The target is the polymer-forming cytoskeletal protein.

Target sequence: MAMLKKEEELPRSSGEVNAVLGRGTEFEGKLTFEGEVRIAGKFTGEIFSKDRLQIDDSARIKAEISTGSLVVYGEITGNIRATQLVELKASARVKGNIETPSLVIERGVIFEGSCKMENLGKGGATVTALPKAEEKK

Starting binder sequence: GSPRLVVRLPDGRAYELELDGSVRLVILEDRYRDPATGRERRLRLTARFERDRNRPTVDVEVDGRPPPPYIEVELVQ

Predicted starting complex, target first:
């Protein structure tokens, strides 16, 4: 009886939110959040947070994005401003401009646009070879 | 799995939102046209962690009021 009443707390990411906009999502508008959010569906509009955003490989994003950290597996069209870090995983496709102090790009990324890195600290933000993105319209 | 919230708009769009117990704050704001009046309306979905329930809760509003019936809100568990 007591074991059935034991509360099992779900893991917490240091107080962050773990919410997923699923593959069936088709949203047009503004997302504001605290914590971590993952997007796996279609999103058009604006995204704002001071925290972490992940774009799953199934996601198709057409948005102006302002986050703390951003991890991209899927597709983004639009401008990205991240105050801490942008990480483009091998499956990522990004079309637009990126502004961030730190950019990590895995091999295989397709990036079409410009990157502005205002690195206030160190110049070692990129330690891997950057793929050259093809310009597409 | 985790509870899913499905919100359906009159223009055929939908949101699928999966939440877990670590949700702190998520705010989604959308604009759509009222199918009866043609006026632009603002939908706001707020998901937040309620400490005394140790689980996320979700509120859906249109222009600060409860949503009209044509906004379908379904919790799938």
């Amino acid at each position: 009886m007591a074991m059935l009443k034991k509360e099992e707390e779900l893991p917490r990411s240091s107080g962050e939110v773990n919410a997923v906009l699923g593959r069936g999502t088709e949203f047009e508008g503004k997302l504001t959040f605290e914590g971590e959010v993952r997007i796996a569906g279609k999103f058009t509009g604006e995204i704002f947070s001071k925290d972490r955003l992940q774009i799953d490989d199934s996601a198709r994003i057409k948005a102006e994005i302002s986050t703390g950290s951003l991890v991209v597996y899927g597709e983004i069209t639009g401008n990205i401003r991240a105050t801490q870090l942008v990480e483009l995983k091998a499956s990522a496709r990004v079309k637009g401009n990126i502004e961030t102090p730190s950019l990590v790009i895995e091999r295989g990324v397709i990036f079409e646009g410009s990157c502005k890195m205002e690195n206030l600290g160190k110049g070692g933000a990129t330690v891997t070879a950057l793929p050259k993105a093809e310009e597409k319209k | 799995g985790s509870p899913r919230l499905v919100v359906r708009l009159p223009d055929g769009r939908a949101y699928e939102l999966e939440l877990d117990g670590s949700v702190r704050l998520v705010i989604l704001e959308d604009r759509y046209r009222d199918p009866a009046t043609g006026r632009e309306r603002r939908l706001r979905l707020t998901a937040r962690f309620e400490r005394d329930r140790n689980r996320p809760t979700v509120d859906v509003e249109v222009d600060g009021r409860p949503p009209p019936p044509y906004i379908e809100v379904e919790l799938v568990q």

Nothing here is measured in a laboratory: every structure and every outcome is a computational prediction.

## Variant 1: Asp30

With glutamine in place of Asp30, on the binder's third strand, predicted affinity is higher. Both side chains lie against target Phe27, but the binder resettles: its Arg13 forms a salt bridge with target Glu28, and its Tyr15 and Glu16 reach target Thr25 and Gly22. A longer, uncharged side chain may suit a site beside acidic Glu28. This variant becomes the running best.

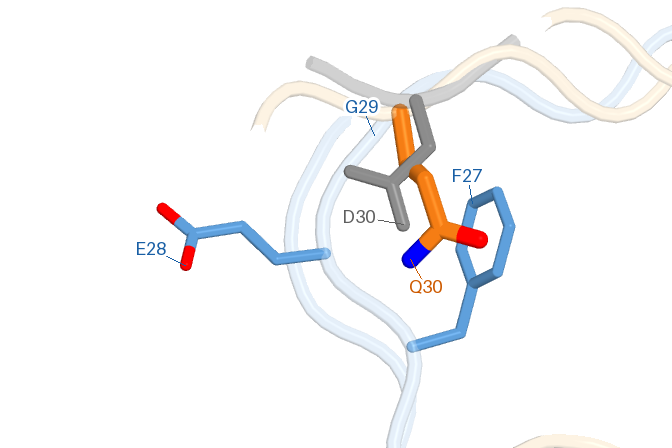
Glutamine in place of Asp30 near target Phe27, Glu28 and Gly29, with the old side chain gray, the new one orange and target residues blue. Only one of the repeated predictions is pictured each time, with dashes for its possible hydrogen bonds; the text follows the consensus of the predictions, so the two can differ.

## Variant 2: Ile27

Alanine in place of the binder's third-strand Ile27 comes out behind in the prediction. The backbone hydrogen bond to target Thr32 survives, but the binder moves and its Arg24 loses a backbone bond and a salt bridge to target Glu34. Branched isoleucine favors strands more than alanine does and may steady this stretch, so it stays.

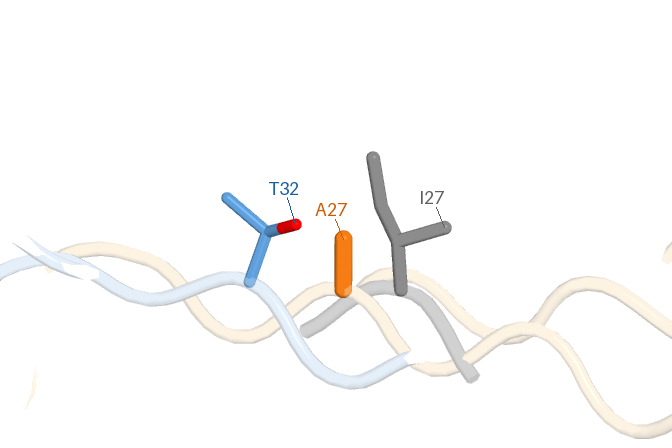
Alanine in place of Ile27, beside target Thr32.

## Variant 3: Glu29 and Val58

Lysine in place of Glu29, together with threonine in place of Val58, makes predicted affinity far lower, and the model cannot place the binder reliably. In the running best, third-strand Glu29 pairs its backbone with target Lys30, while fifth-strand Val58 has no lasting target contact. Repulsion between lysines or a weakened binder fold could be responsible, but the swaps are not separated. Neither is kept.

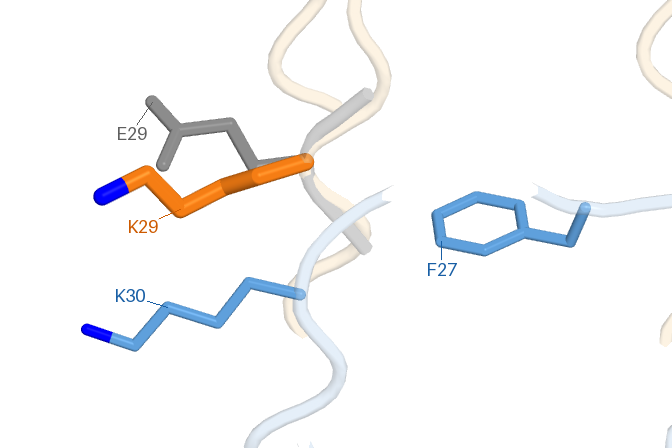
Lysine in place of Glu29 near target Phe27 and Lys30, overlaid on the earlier design's pose.

## Variant 4: Glu18

Lysine in place of the binder's second-strand Glu18 leaves predicted affinity about level. Both residues bond to target Val20 through the backbone, which may explain the tolerance of reversed charge. As the binder shifts, it gains a backbone bond to target Glu28 but loses contacts with target Asn18, Gly22 and Glu34. Glutamate is retained.

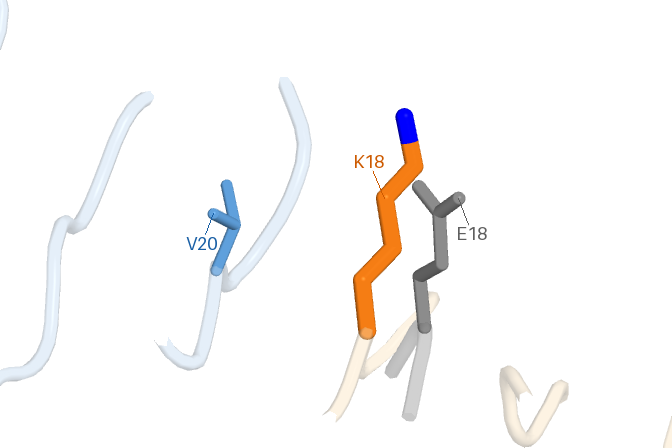
Lysine in place of Glu18, beside target Val20.

## Variant 5: Tyr15

Predicted affinity is far lower with lysine in place of Tyr15, on the binder's second strand. The tyrosine rests against target Thr25 and Phe27, whereas the lysine variant has no dependable modelled arrangement. A flexible, charged chain is probably a poor cover for this largely nonpolar patch. The swap is dropped.

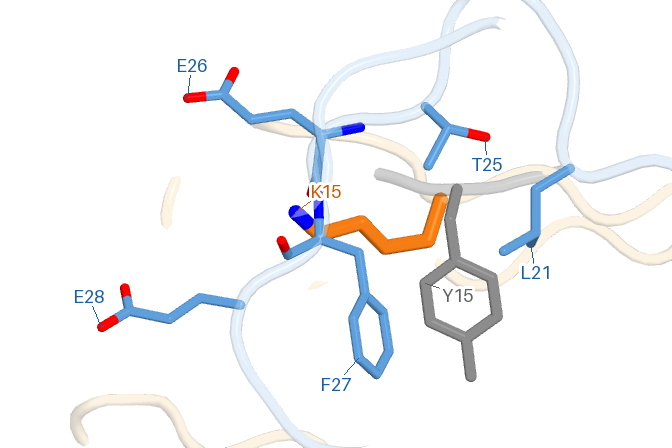
Lysine in place of Tyr15 near target Leu21, Thr25 and Phe27, overlaid on the earlier design's pose.

## Variant 6: Tyr15

Phenylalanine in place of the binder's Tyr15 comes out ahead in the prediction. The ring still meets target Thr25 and Phe27, suggesting that the patch wants an aromatic group and has no need of the hydroxyl. Binder Gln30 and Arg31 gain hydrogen bonds to the backbone of target Glu28, although Arg24 loses its backbone bond to target Glu34. Phe15 joins the running best.

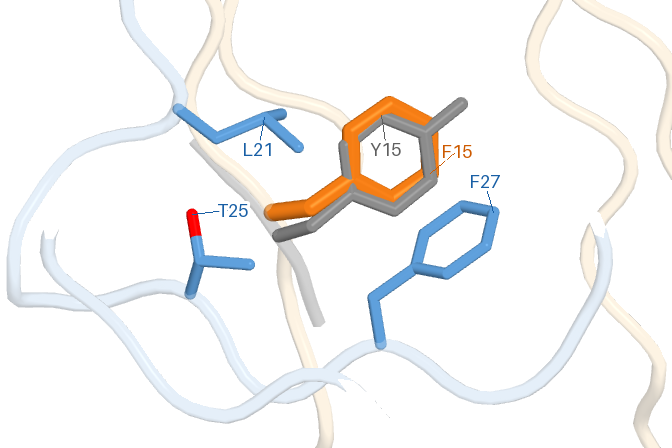
Phenylalanine in place of Tyr15, with target Leu21, Thr25 and Phe27.

## Variant 7: Val23

With leucine in place of Val23, in the loop between the binder's second and third strands, predicted affinity is much lower. Valine touches target Asn18 and hydrogen-bonds to it through its own backbone; leucine loses both contacts and only grazes target Ala19. The longer side chain may disturb this loop as it is currently built. Valine stays.

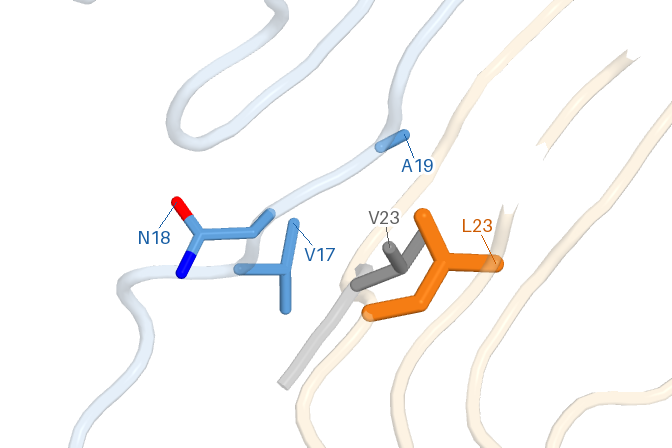
Leucine in place of Val23, near target Val17, Asn18 and Ala19.

## Variant 8: Asp20 and Ser22

Phenylalanine in place of Asp20 and glycine in place of Ser22, both in that binder loop, together give higher predicted affinity. Aspartate touches only target Asn18, while phenylalanine keeps the backbone bond there and spreads across target Val17 through Val20. Gly22 bonds to Asn18 through its backbone, replacing serine's hydrogen bond. Added nonpolar contact and an easier turn could each contribute. Both swaps are carried forward.

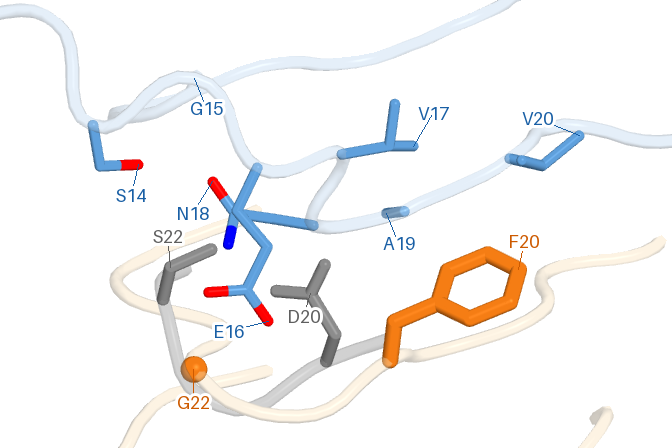
Phenylalanine in place of Asp20 and glycine in place of Ser22, along target Ser14 through Val20.

## Variant 9: Gln30

Asparagine in place of the binder's Gln30 falls far behind in the prediction. It still touches target Phe27 and hydrogen-bonds to the backbone of target Glu28, but no longer nestles against Glu28, and binder Arg31 loses its backbone bond to that residue. An amide one carbon shorter may make its bond only at the expense of the neighboring strand pairing. Glutamine remains.

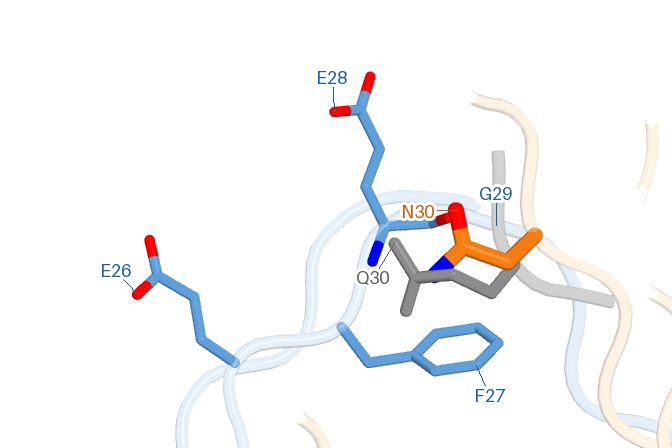
Asparagine in place of Gln30, beside target Glu26 through Gly29.

## Variant 10: Leu17

Tyrosine in place of the binder's second-strand Leu17 sharply lowers predicted affinity. Leucine sits against target Leu21, and with tyrosine the model finds no convincing complex. The bulkier ring and its polar tip probably fit poorly into this close hydrophobic contact, so the swap is discarded.

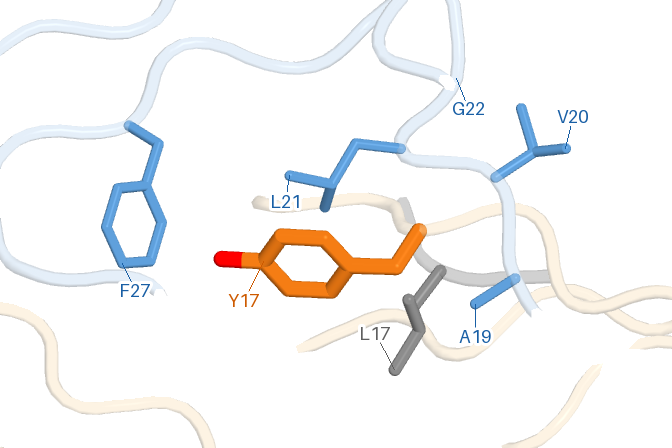
Tyrosine in place of Leu17 near target Ala19, Leu21 and Phe27, overlaid on the earlier design's pose.

## Variant 11: Leu28

The variant with alanine in place of Leu28, on the binder's third strand, comes out well behind in the prediction. Leucine spans target Leu21, Phe27 and Leu31, while alanine reaches only Phe27. A lone methyl group likely leaves this hydrophobic cluster underfilled. The running best keeps leucine.

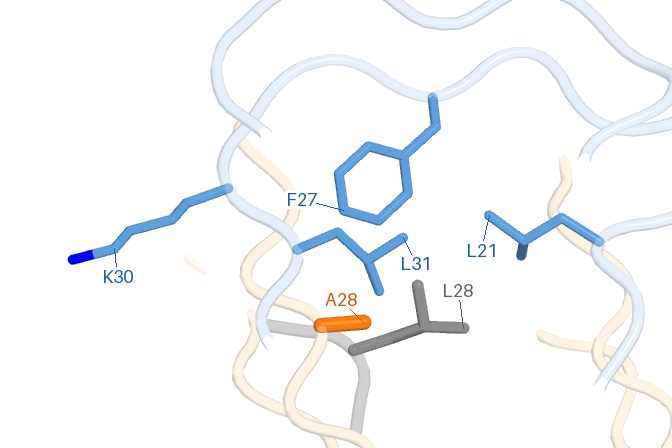
Alanine in place of Leu28, with target Leu21, Phe27 and Leu31.

## Variant 12: Ala14 and Gln30

Predicted affinity drops steeply with proline in place of Ala14 and methionine in place of Gln30. On the binder's second strand, proline retains a backbone bond to target Glu26 and also presses against it. Methionine still meets target Phe27 but loses glutamine's contacts with Glu28. Binder Phe15 gains contact with target Leu21, while Arg13, Glu16 and Leu28 lose theirs with target Glu26, Gly24 and Leu21, respectively. Proline may distort the strand, and methionine has no amide for hydrogen bonding, but neither can be blamed alone. Both are dropped.

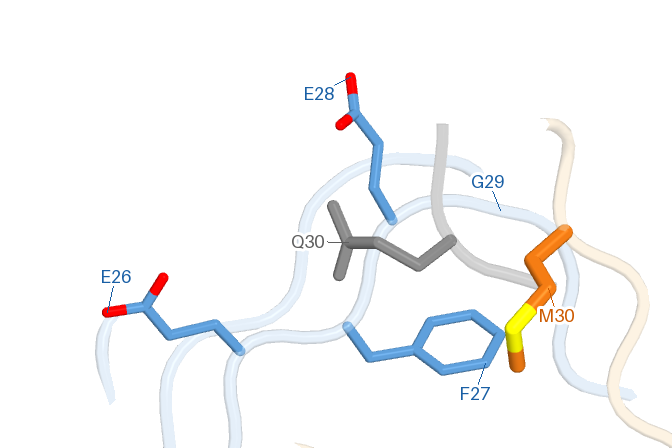
Methionine in place of Gln30, beside target Glu26 through Gly29.

## Variant 13: Val23

Leucine in place of Val23, now in a binder loop carrying Phe20 and Gly22, comes out ahead in the prediction. Either side chain merely brushes target Asn18, and the one new interaction is a distant salt bridge between binder Arg31 and target Glu28. The local contacts do not explain the gain, though the contrast with variant 7 suggests that the surrounding loop decides what fits here. Leu23 enters the running best.

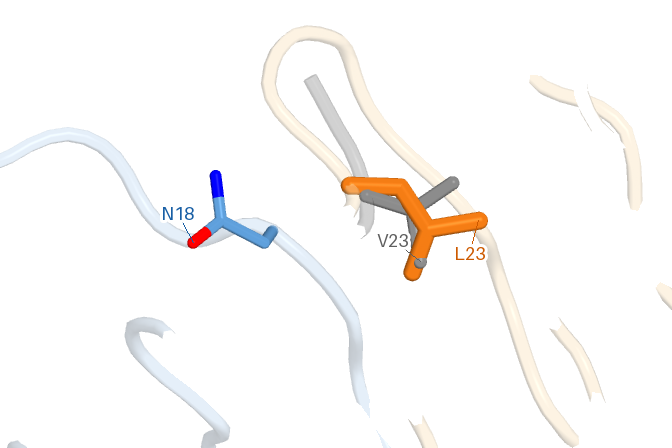
Leucine in place of Val23 near target Asn18, with the old binder overlaid on the new pose.

## Variant 14: Phe20

With lysine in place of Phe20 in the binder loop, predicted affinity is lower. Lysine preserves the backbone bond to target Asn18 and the contacts with Asn18 and Val20, and even adds one with Val17. The kind of contact seems to matter, since a ring should cover valine better than a charged chain does. Phenylalanine is kept.

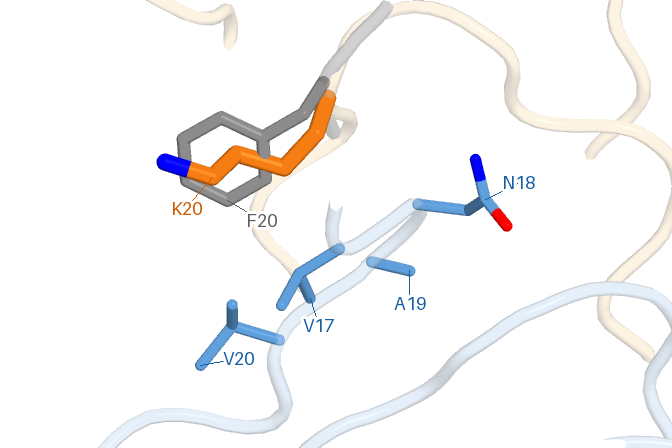
Lysine in place of Phe20, along target Val17 through Val20.

## Variant 15: Asn54

Phenylalanine in place of Asn54, on the binder's fifth strand, comes out behind in the prediction. Asparagine only skims target Leu4, and the ring finds no consistent partner on the target. Binder Leu23 settles against target Asn18, but Arg24 loses its salt bridge to target Asp51. The effect is probably indirect, and the swap is not adopted.

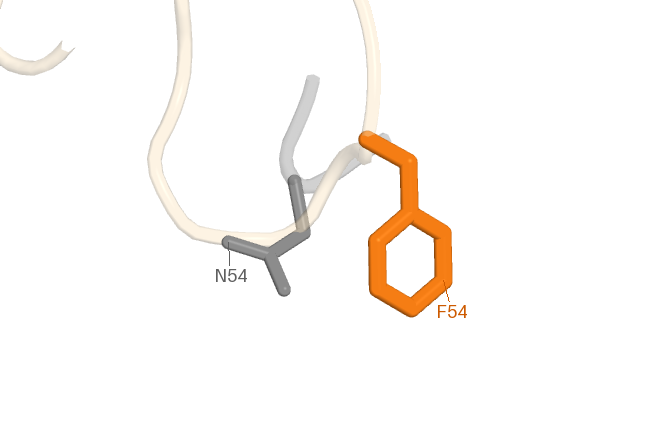
Phenylalanine in place of Asn54, with the old binder overlaid on the new pose and no target residue near enough to draw.

## Variant 16: Leu28

Glutamine in place of the binder's Leu28 leaves predicted affinity far lower. Like alanine, it keeps target Phe27 but loses Leu21 and Leu31. Binder Leu23 gains contact with target Asn18, yet Gly21 and Gly22 lose their hydrogen bonds to it, and Glu16 parts from target Gly24. Taken together, the two replacements suggest that this site needs both bulk and nonpolar character. Leucine stays.

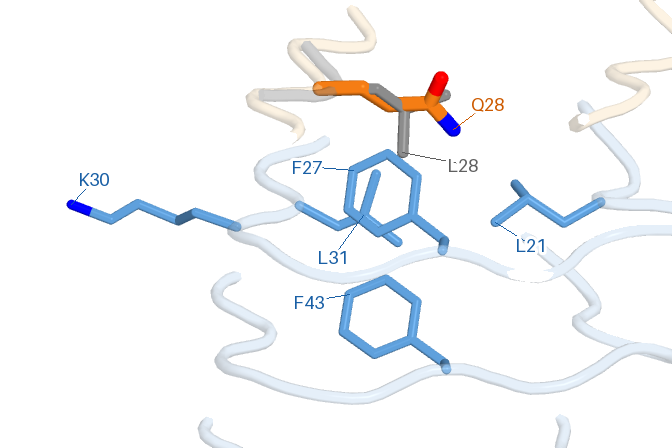
Glutamine in place of Leu28, with target Leu21, Phe27, Leu31 and Phe43.

## What the predictions favor

The best design overall is variant 13, which carries Phe15, Phe20, Gly22, Leu23 and Gln30. Its interface is modelled with confidence, and its predicted affinity is far higher than that of the starting binder.

Final binder sequence: GSPRLVVRLPDGRAFELELFGGLRLVILEQRYRDPATGRERRLRLTARFERDRNRPTVDVEVDGRPPPPYIEVELVQ

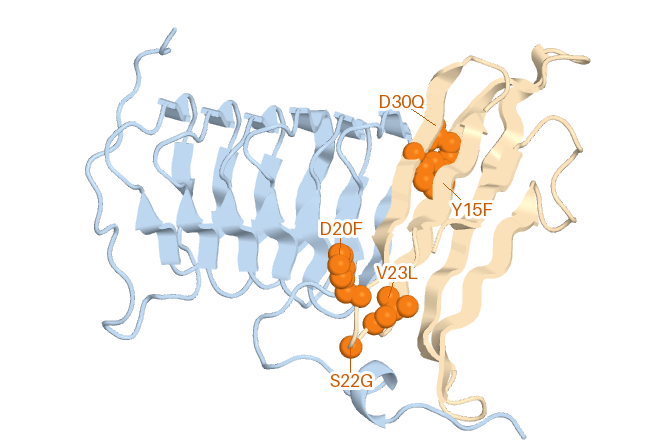
The final complex, with the target pale blue, the binder pale orange and the side chains that differ from the start as orange spheres.

The predictions favor a binder that pairs backbones with two stretches of the target: its second strand and the following loop run along target Asn18 to Glu26, and its third strand along Glu28 to Glu34. Between them, target Leu21, Phe27 and Leu31 call for nonpolar side chains of the appropriate size, namely phenylalanine at binder position 15 and leucine at 17 and 28.

At the edges, the predictions prefer glutamine at binder position 30, long enough to lie along target Glu28 while bonding to its backbone, and isoleucine over alanine at 27. In the binder loop they favor phenylalanine at 20, tested alongside glycine at 22, with leucine at 23 helping only once those are present. Binder Arg13 and Arg31 form salt bridges with target Glu28, and Arg24 with Glu34 and Asp51, though none of these arginines is varied.

The changes to avoid are lysine at binder position 15 or 20, tyrosine at 17, a small or polar residue at 28, a shorter side chain at 30 and phenylalanine at 54. Lysine at 29 with threonine at 58, and proline at 14 with methionine at 30, are disfavored as pairs. Position 18, which binds through its backbone in the model, accepts either glutamate or lysine.